Designing an antibody against the PUA domain of tRNA pseudouridine synthase B

The target is the PUA domain of probable tRNA pseudouridine synthase B from Archaeoglobus fulgidus.

Target sequence: LPKIVIKDSAVDAICHGANLSVRGVAYVEKNVKKDSTVAIFTLKNELVAIGRALMDAEDIYRLKKGIAADIQRVMM

Starting antibody Fv, numbered sequentially along each chain: VH: QVQLVQSGAEVKKPGSSVKVSCKASGYTFSKQLISWVRQAPGQGLEWMGRIIVIFGIKNYAQKFQGRVTITADKSTSTAYMELSSLRSEDTAVYYCARLSGGGKGSRGFRYWGQGTTVTVSS VL: QSVLTQPPSASGTPGQRVTISCSGSSSNFGDLRLNWYQQLPGTAPKLLIYDNNKRPRGVPDRFSGSKSGTSASLAISGLQSEDEADYYCAAYDSSLVADVFGGGIKLTVL

The two are predicted to dock like this:
């Protein structure tokens, strides 16, 4: 799956059911496309969740606000 | 089948520290989110903090920041909460609690330890 | 000032339906997902309702939750004497990165 790597503060929020904001993203792979299934990882490359991208990778990288992904399943 | 078993009651003097243990069984410990909640006599429930065991990520309520330390030992499947600089107001029952596993959306604390009474008196 | 506010007490009679409230004053209350706990004297809390209105397995369907606007409710139908307990609403507040509990409400069954 295409990957999104997230900050520690975003991990806590996602584990409590929040969606992934662009502010929580540390890195995004270029092959992330809007509406695709994405795997969401910690900075230590540990799987946190599976989600659906709501933006292309370029928008996730560029924008200061917005929801990058809708979280479908938390892996814990 | 999921169980959280806490250490026994403690009597402490003001200014000292207490460390309460919470041994988990019946589910993979590393996948647990363990919170600590206390209840002073005749009072309500008060969330103190949590650890997300697999990631080592900790968050504390602002009231306890600087006095509380939450840790986990994966080899013994045990979480710990240490409260320092104890005062009489810290007299309470201390619970560990765990979120339900899996799924999307908000999850409540499905599993609770039996509670550990800590009495702070001179 | 609590994020979640509950009245200190409520009462009802056996067989009736009672509604226990929880309100929030913060602008983010609409985003909170409420959980409800029952605490019998001398015991640990028990999860009754999560995610506003969902019941864990083993919780009877006479317990129900709802949420609207700035308030949430736990309803107990067919009230029984063993329902006499303290009831807490709770939520994870992402703006605080913290769980919060209401002050609790003592339900007396008359």
């Amino acid at each position: 799956l295409p990957k999104i790597v997230i900050k520690d503060s975003a991990v806590d929020a996602i584990c409590h059911g929040a969606n992934l904001s662009v502010r929580g993203v540390a890195y995004v792979e270029k092959n992330v496309k809007k509406d695709s299934t994405v795997a969401i990882f910690t900075l230590k490359n540990e799987l946190v969740a599976i989600g659906r991208a709501l933006m292309d990778a370029e928008d996730i990288y560029r924008l200061k606000k917005g929801i990058a992904a809708d979280i479908q399943r938390v892996m814990m | 089948q999921v169980q959280l078993v806490q250490s026994g009651a403690e009597v402490k003097k003001p200014g000292s520290s207490v460390k309460v243990s919470c041994k988990a069984s019946g589910y993979t410990f590393s996948k647990q989110l363990i919170s600590w909640v206390r209840q002073a006599p005749g009072q309500g429930l008060e969330w103190m903090g949590r650890i997300i065991v697999i990631f080592g990520i900790k968050n504390y309520a602002q009231k306890f920041q600087g006095r509380v330390t939450i840790t986990a030992d994966k080899s013994t499947s045990t979480a710990y909460m240490e409260l320092s600089s104890l005062r009489s107001e810290d007299t309470a029952v201390y619970y560990c609690a765990r979120l339900s596993g899996g799924g999307k959306g908000s999850r409540g604390f499905r599993y609770w330890g039996q509670g550990t009474t800590v009495t702070v008196s001179s | 000032q609590s994020v979640l506010t509950q009245p200190p007490s409520a009462s009802g009679t056996p067989g009736q339906r009672v509604t226990i409230s929880c309100s929030g004053s913060s602008s983010n209350f609409g985003d909170l997902r409420l959980n409800w706990y029952q605490q019998l004297p001398g015991t640990a809390p028990k999860l009754l309702i999560y995610d506003n209105n969902k019941r864990p397995r083993g919780v009877p369907d006479r317990f129900s939750g709802s949420k609207s606007g700035t308030s949430a409710s736990l309803a107990i139908s067919g009230l029984q004497s063993e329902d006499e307990a303290d009831y807490y609403c709770a939520a994870y507040d992402s703006s605080l990165v913290a769980d919060v509990f209401g002050g609790g409400i003592k339900l007396t069954v008359l």

All structures and changes in binding described here are computed predictions, unconfirmed by measurement.

1. What does heavy K31L/I57L/K104R do to the starting design, our first reference? Prediction: It is expected to hurt. In the reference, heavy Lys31 lies against target Met76, heavy Ile57 against target Asp8 and Val11, and heavy Lys104 against target Gln72. The variant cannot be placed reliably on the target, so its contacts are unknown and no single substitution can be blamed. The reference stays.

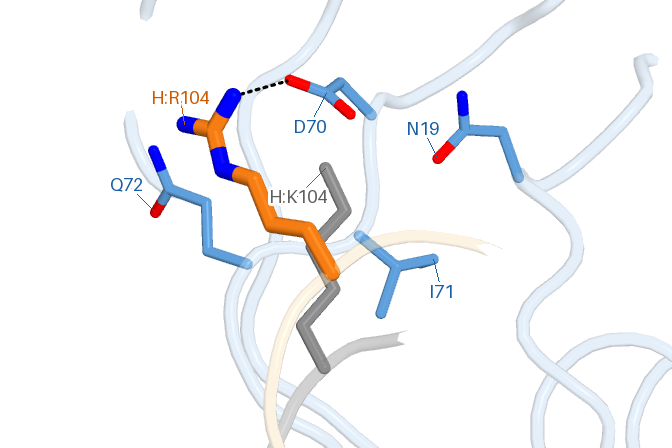
Heavy K104R near target Asn19, Asp70, Ile71 and Gln72, with the old side chain gray, the new one orange and the target's residues blue. Here and below, any dashes link polar atoms that lie close in one sampled model; some don't hold up in repeat predictions, and the text doesn't count them.

2. Does removing a hydroxyl from CDR-H1 with heavy Y27F matter? Prediction: It is predicted to be harmless, with no gain. Neither ring makes a lasting contact with the target, which probably leaves the hydroxyl little to contribute. The substitution is not kept.

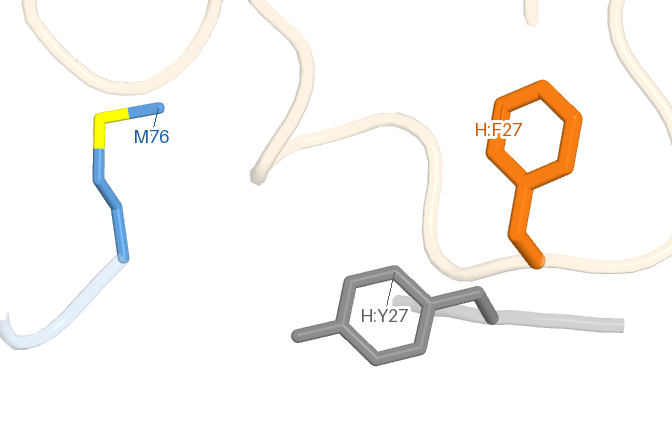
Heavy Y27F, shown with target Met76.

3. How does light Y92Q, in CDR-L3, fare? Prediction: Predicted affinity is lower. Light Tyr92 hydrogen-bonds to target Asp12 and rests on target Ala13 and His16. Where the glutamine would sit is uncertain, but it plausibly cannot cover this helix as a broad ring does. Tyrosine stays.

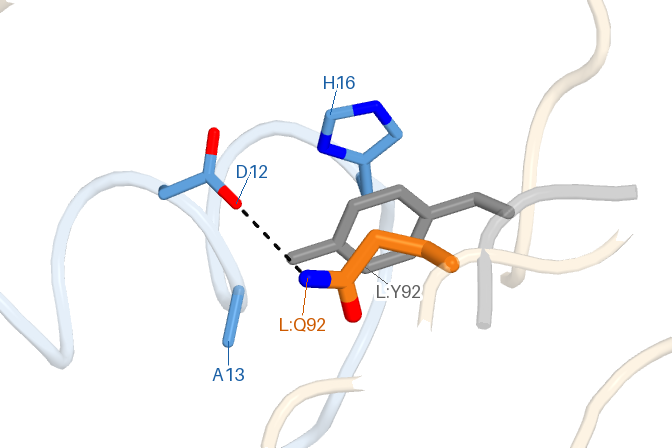
Light Y92Q beside target Asp12, Ala13 and His16.

4. What follows from pairing heavy G105A with light D99N? Prediction: Expected affinity is about the same. Heavy residue 105 only grazes target Gly17 either way. Light Asn99 forms a hydrogen bond to target His16, which the aspartate merely brushed. Elsewhere, hydrogen bonds appear to the backbone of target His16, Gly17 and Val74, while some packing on target Asp12 and His16 disappears. Gains and losses may cancel, and neither substitution is kept.

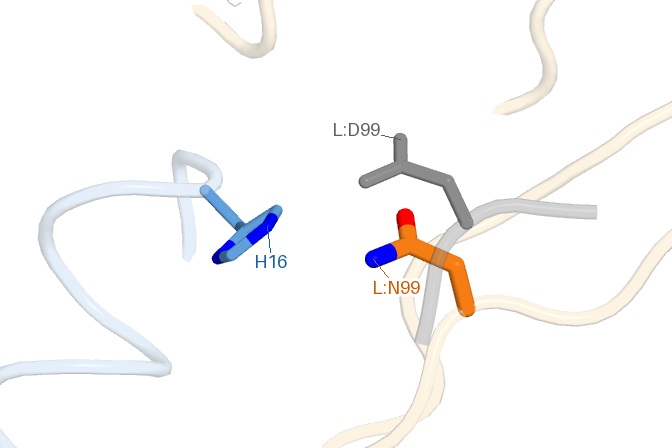
Light D99N next to target His16.

5. What if heavy K104D reverses a charge in CDR-H3? Prediction: This is expected to reduce affinity. The lysine lies along target Gln72, and a short, negative aspartate may be unable to replace that contact. With no dependable model of the new complex, this remains an inference. Lysine stays.

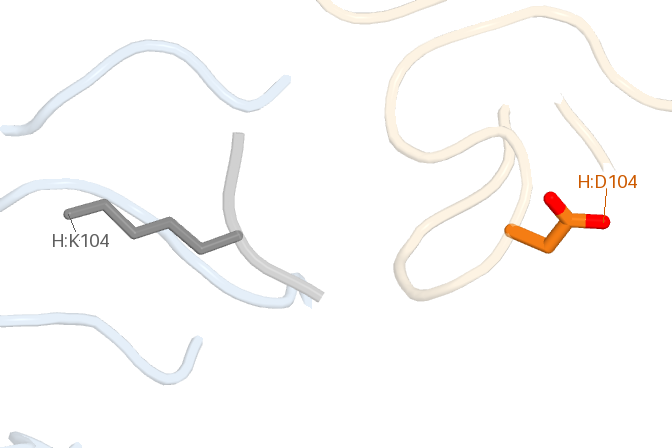
Heavy K104D, with the old binder laid onto the new pose and no target residue near enough to draw.

6. What is the effect of heavy K31L/G105P? Prediction: The pair is predicted to be harmful. Beforehand, heavy Lys31 touches target Met76 and heavy Gly105 skims target Gly17; afterward, the binding geometry is uncertain. Proline might restrict the shape of CDR-H3, but its effect cannot be separated from the leucine's. Both are dropped.

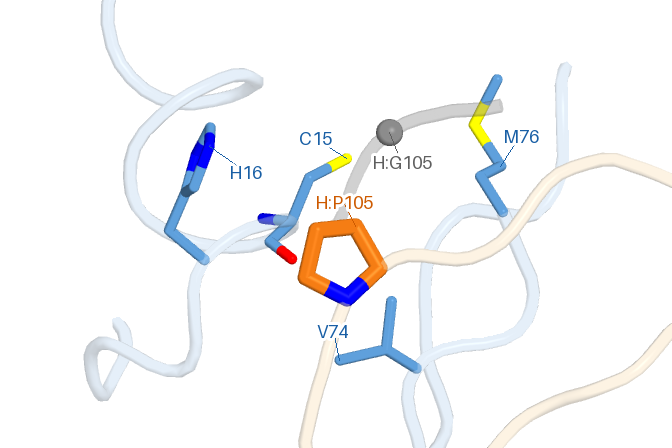
Heavy G105P, with the old binder overlaid on the new pose, near target Cys15, His16, Val74 and Met76.

7. How does heavy R50H/G101I with light L34I compare? Prediction: Predicted affinity is higher. In CDR-H2, heavy Arg50 gives up a salt bridge to target Asp12 and its contacts with target His16, while the histidine hydrogen-bonds to that same aspartate. In CDR-H3, heavy Ile101 settles against target Cys15, Val74 and Met76, where glycine had no stable contact. Light residue 34 stays out of the interface. Heavy Phe55 also reaches target Met76, and heavy Gly105 gains a backbone hydrogen bond with target Gly17. Covering the hydrophobic patch is a plausible explanation, although no substitution is tested alone. This becomes the reference.

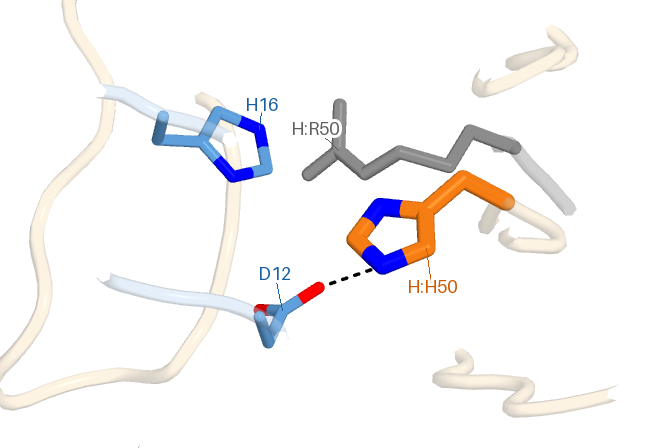
Heavy R50H with target Asp12 and His16.

8. What happens with heavy K31N/R107K? Prediction: It is expected to hurt badly. In the reference, heavy Lys31 meets target Met76, while heavy Arg107 has no persistent partner on the target. The variant yields no trustworthy pose, and the old contacts do not explain so large a loss. The reference is unchanged.

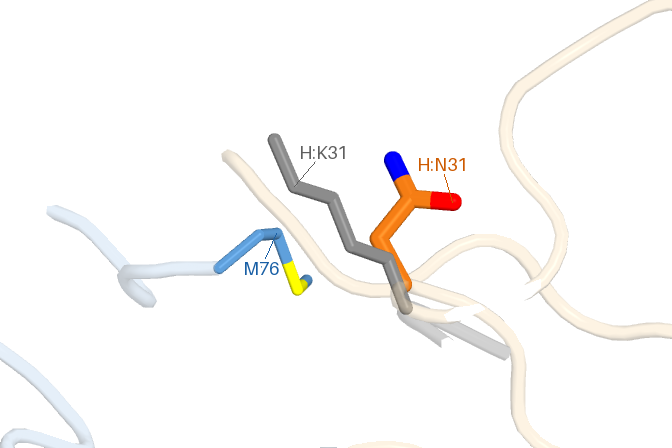
Heavy K31N near target Met76.

9. How does the interface respond to heavy I52K/I101Y? Prediction: Predicted affinity is far lower. Heavy Ile52 sits against target Val11, Asp12 and Cys15, and heavy Ile101 against target Cys15, Val74 and Met76. The new arrangement is uncertain, but a charge or a bulky ring may fit poorly on this largely nonpolar surface. Both isoleucines stay.

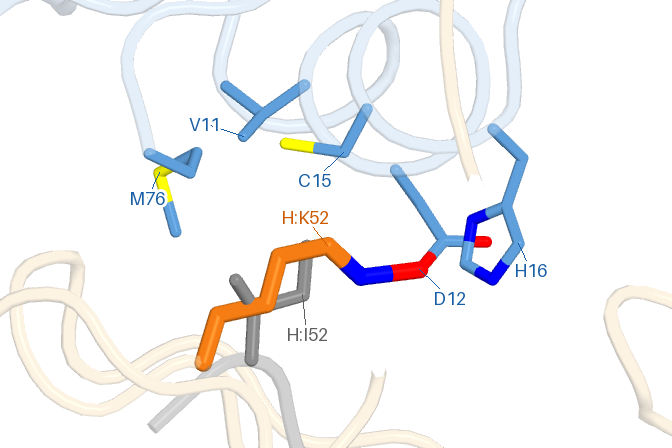
Heavy I52K among target Val11, Asp12, Cys15, His16 and Met76.

10. What about heavy K31N together with light S94E? Prediction: The combination is predicted to be neutral. Heavy Asn31 touches target Met76 as the lysine did, and light Glu94 reaches target Ala13, a contact the serine lacked. Packing on target Cys15 shifts from heavy Ile52 and Ile101 to heavy Leu99. The asparagine is tolerated here, which suggests it does not by itself account for step 8. Neither substitution is carried forward.

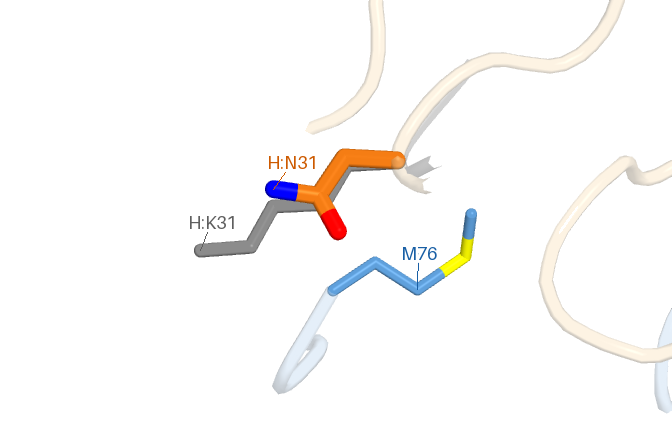
Heavy K31N alongside target Met76.

11. What does heavy G103N do in CDR-H3? Prediction: It is expected to enhance affinity. The glycine hardly reaches target Gly17, whereas heavy Asn103 leans on target Arg73 and forms a backbone-to-backbone hydrogen bond with target Val74. Heavy Ser106 and light Arg33 gain hydrogen bonds to the backbone of target Cys15 and Gly17, respectively, though heavy Lys31 and Ile52 lose some packing. Replacing a flexible glycine may settle the loop against the target's strand. This variant is the new reference.

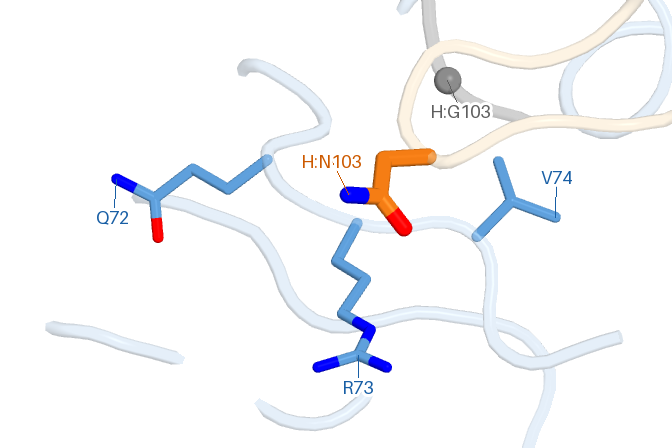
Heavy G103N beside target Gln72, Arg73 and Val74.

12. Where does heavy I52M/I57Y with light Y92K lead? Prediction: It is expected to reduce affinity sharply. In the reference, heavy Ile52 contacts target Met76, heavy Ile57 contacts target Asp8 and Val11, and light Tyr92 covers target Ala13 and His16. The replacements cannot be located with confidence. A cost for losing the tyrosine would agree with step 3, but the heavy substitutions may also contribute. None is kept.

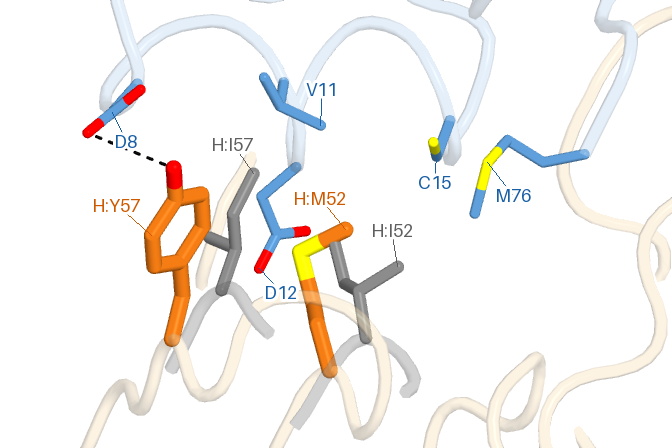
Heavy I52M/I57Y with target Asp8, Val11, Asp12, Cys15 and Met76.

13. What comes of combining heavy R107K with light D99Y? Prediction: This is expected to help greatly. Light Tyr99, in CDR-L3, presses against target His16, which the aspartate scarcely touched. Heavy residue 107 has no steady contact before or after. Packing also appears between heavy Lys31, His50 and Ile101 and target Met76, Asp12 and Cys15, respectively. An aromatic ring suits histidine's flat side chain, so the tyrosine seems the likelier cause, though it is not isolated. Both substitutions enter the reference.

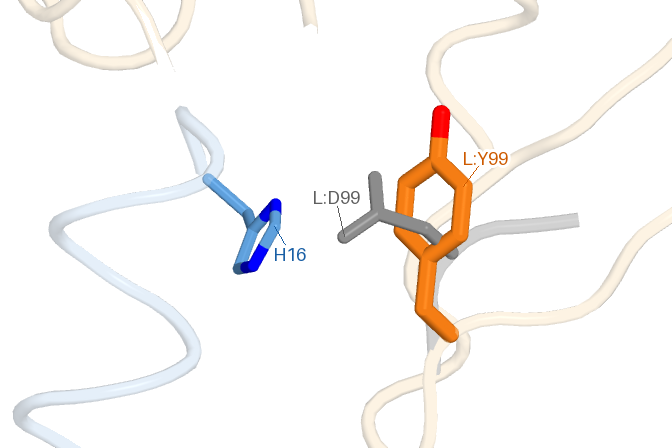
Light D99Y next to target His16.

14. How does heavy L33Y/H50E with light R33H fare? Prediction: It is predicted to be very harmful. Heavy Leu33 only grazes the target, while the tyrosine hydrogen-bonds to target Asp12 and His16 and lies against target Cys15, His16 and Met76. Light His33 preserves the arginine's contacts with target Gly17. However, heavy Glu50, though hydrogen-bonded to target His16, puts a negative charge beside target Asp12, the former partner of heavy His50. Heavy Phe109 also loses contact with target His16. Charge repulsion may outweigh the added contacts, but the effects cannot be separated. The reference stands.

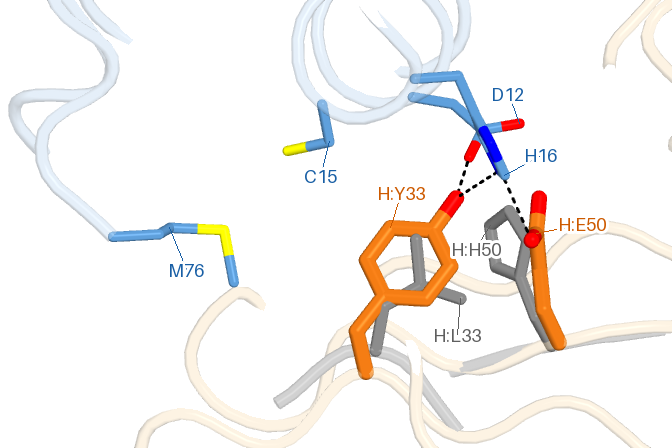
Heavy L33Y/H50E with target Asp12, Cys15, His16 and Met76.

The best design comes from step 13. It carries heavy R50H/G101I/G103N/R107K and light L34I/D99Y, and its predicted affinity is far higher than that of the starting design.

Final sequence: VH: QVQLVQSGAEVKKPGSSVKVSCKASGYTFSKQLISWVRQAPGQGLEWMGHIIVIFGIKNYAQKFQGRVTITADKSTSTAYMELSSLRSEDTAVYYCARLSIGNKGSKGFRYWGQGTTVTVSS VL: QSVLTQPPSASGTPGQRVTISCSGSSSNFGDLRINWYQQLPGTAPKLLIYDNNKRPRGVPDRFSGSKSGTSASLAISGLQSEDEADYYCAAYDSSLVAYVFGGGIKLTVL

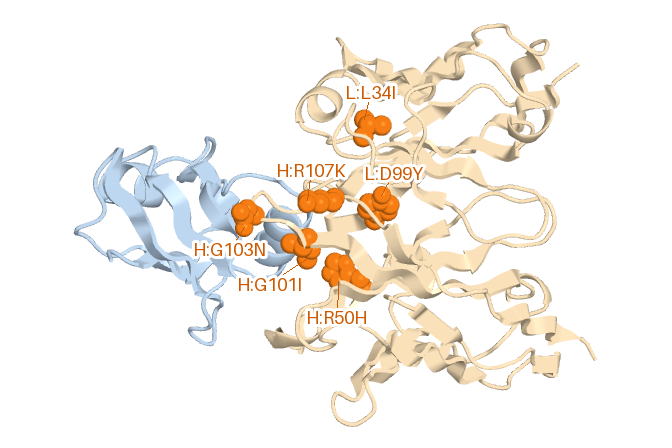
The whole final complex, with the target pale blue, the binder pale orange and side chains that differ from the start as orange spheres.

The predictions favor a binder that surrounds the target's helix from Asp8 to His16 and covers the neighboring hydrophobic surface. That surface, including target Val11, Cys15, Val74 and Met76, suits nonpolar side chains such as heavy Ile52, Phe55, Ile57 and Ile101. Target Asp12 takes hydrogen-bond donors, here heavy His50 and Asn59, and does not appear to need a salt bridge. Around target His16, the models favor aromatic rings at light 92 and 99, joined by heavy Phe109. They also prefer asparagine to glycine at heavy 103, where CDR-H3 pairs with the backbone of target Val74.

The predictions argue against replacing light Tyr92 with a flexible polar residue or putting aspartate at heavy 104. More tentatively, since the evidence comes from combined substitutions, they disfavor a negative charge beside target Asp12 and added charge or bulk at heavy 52 and 101.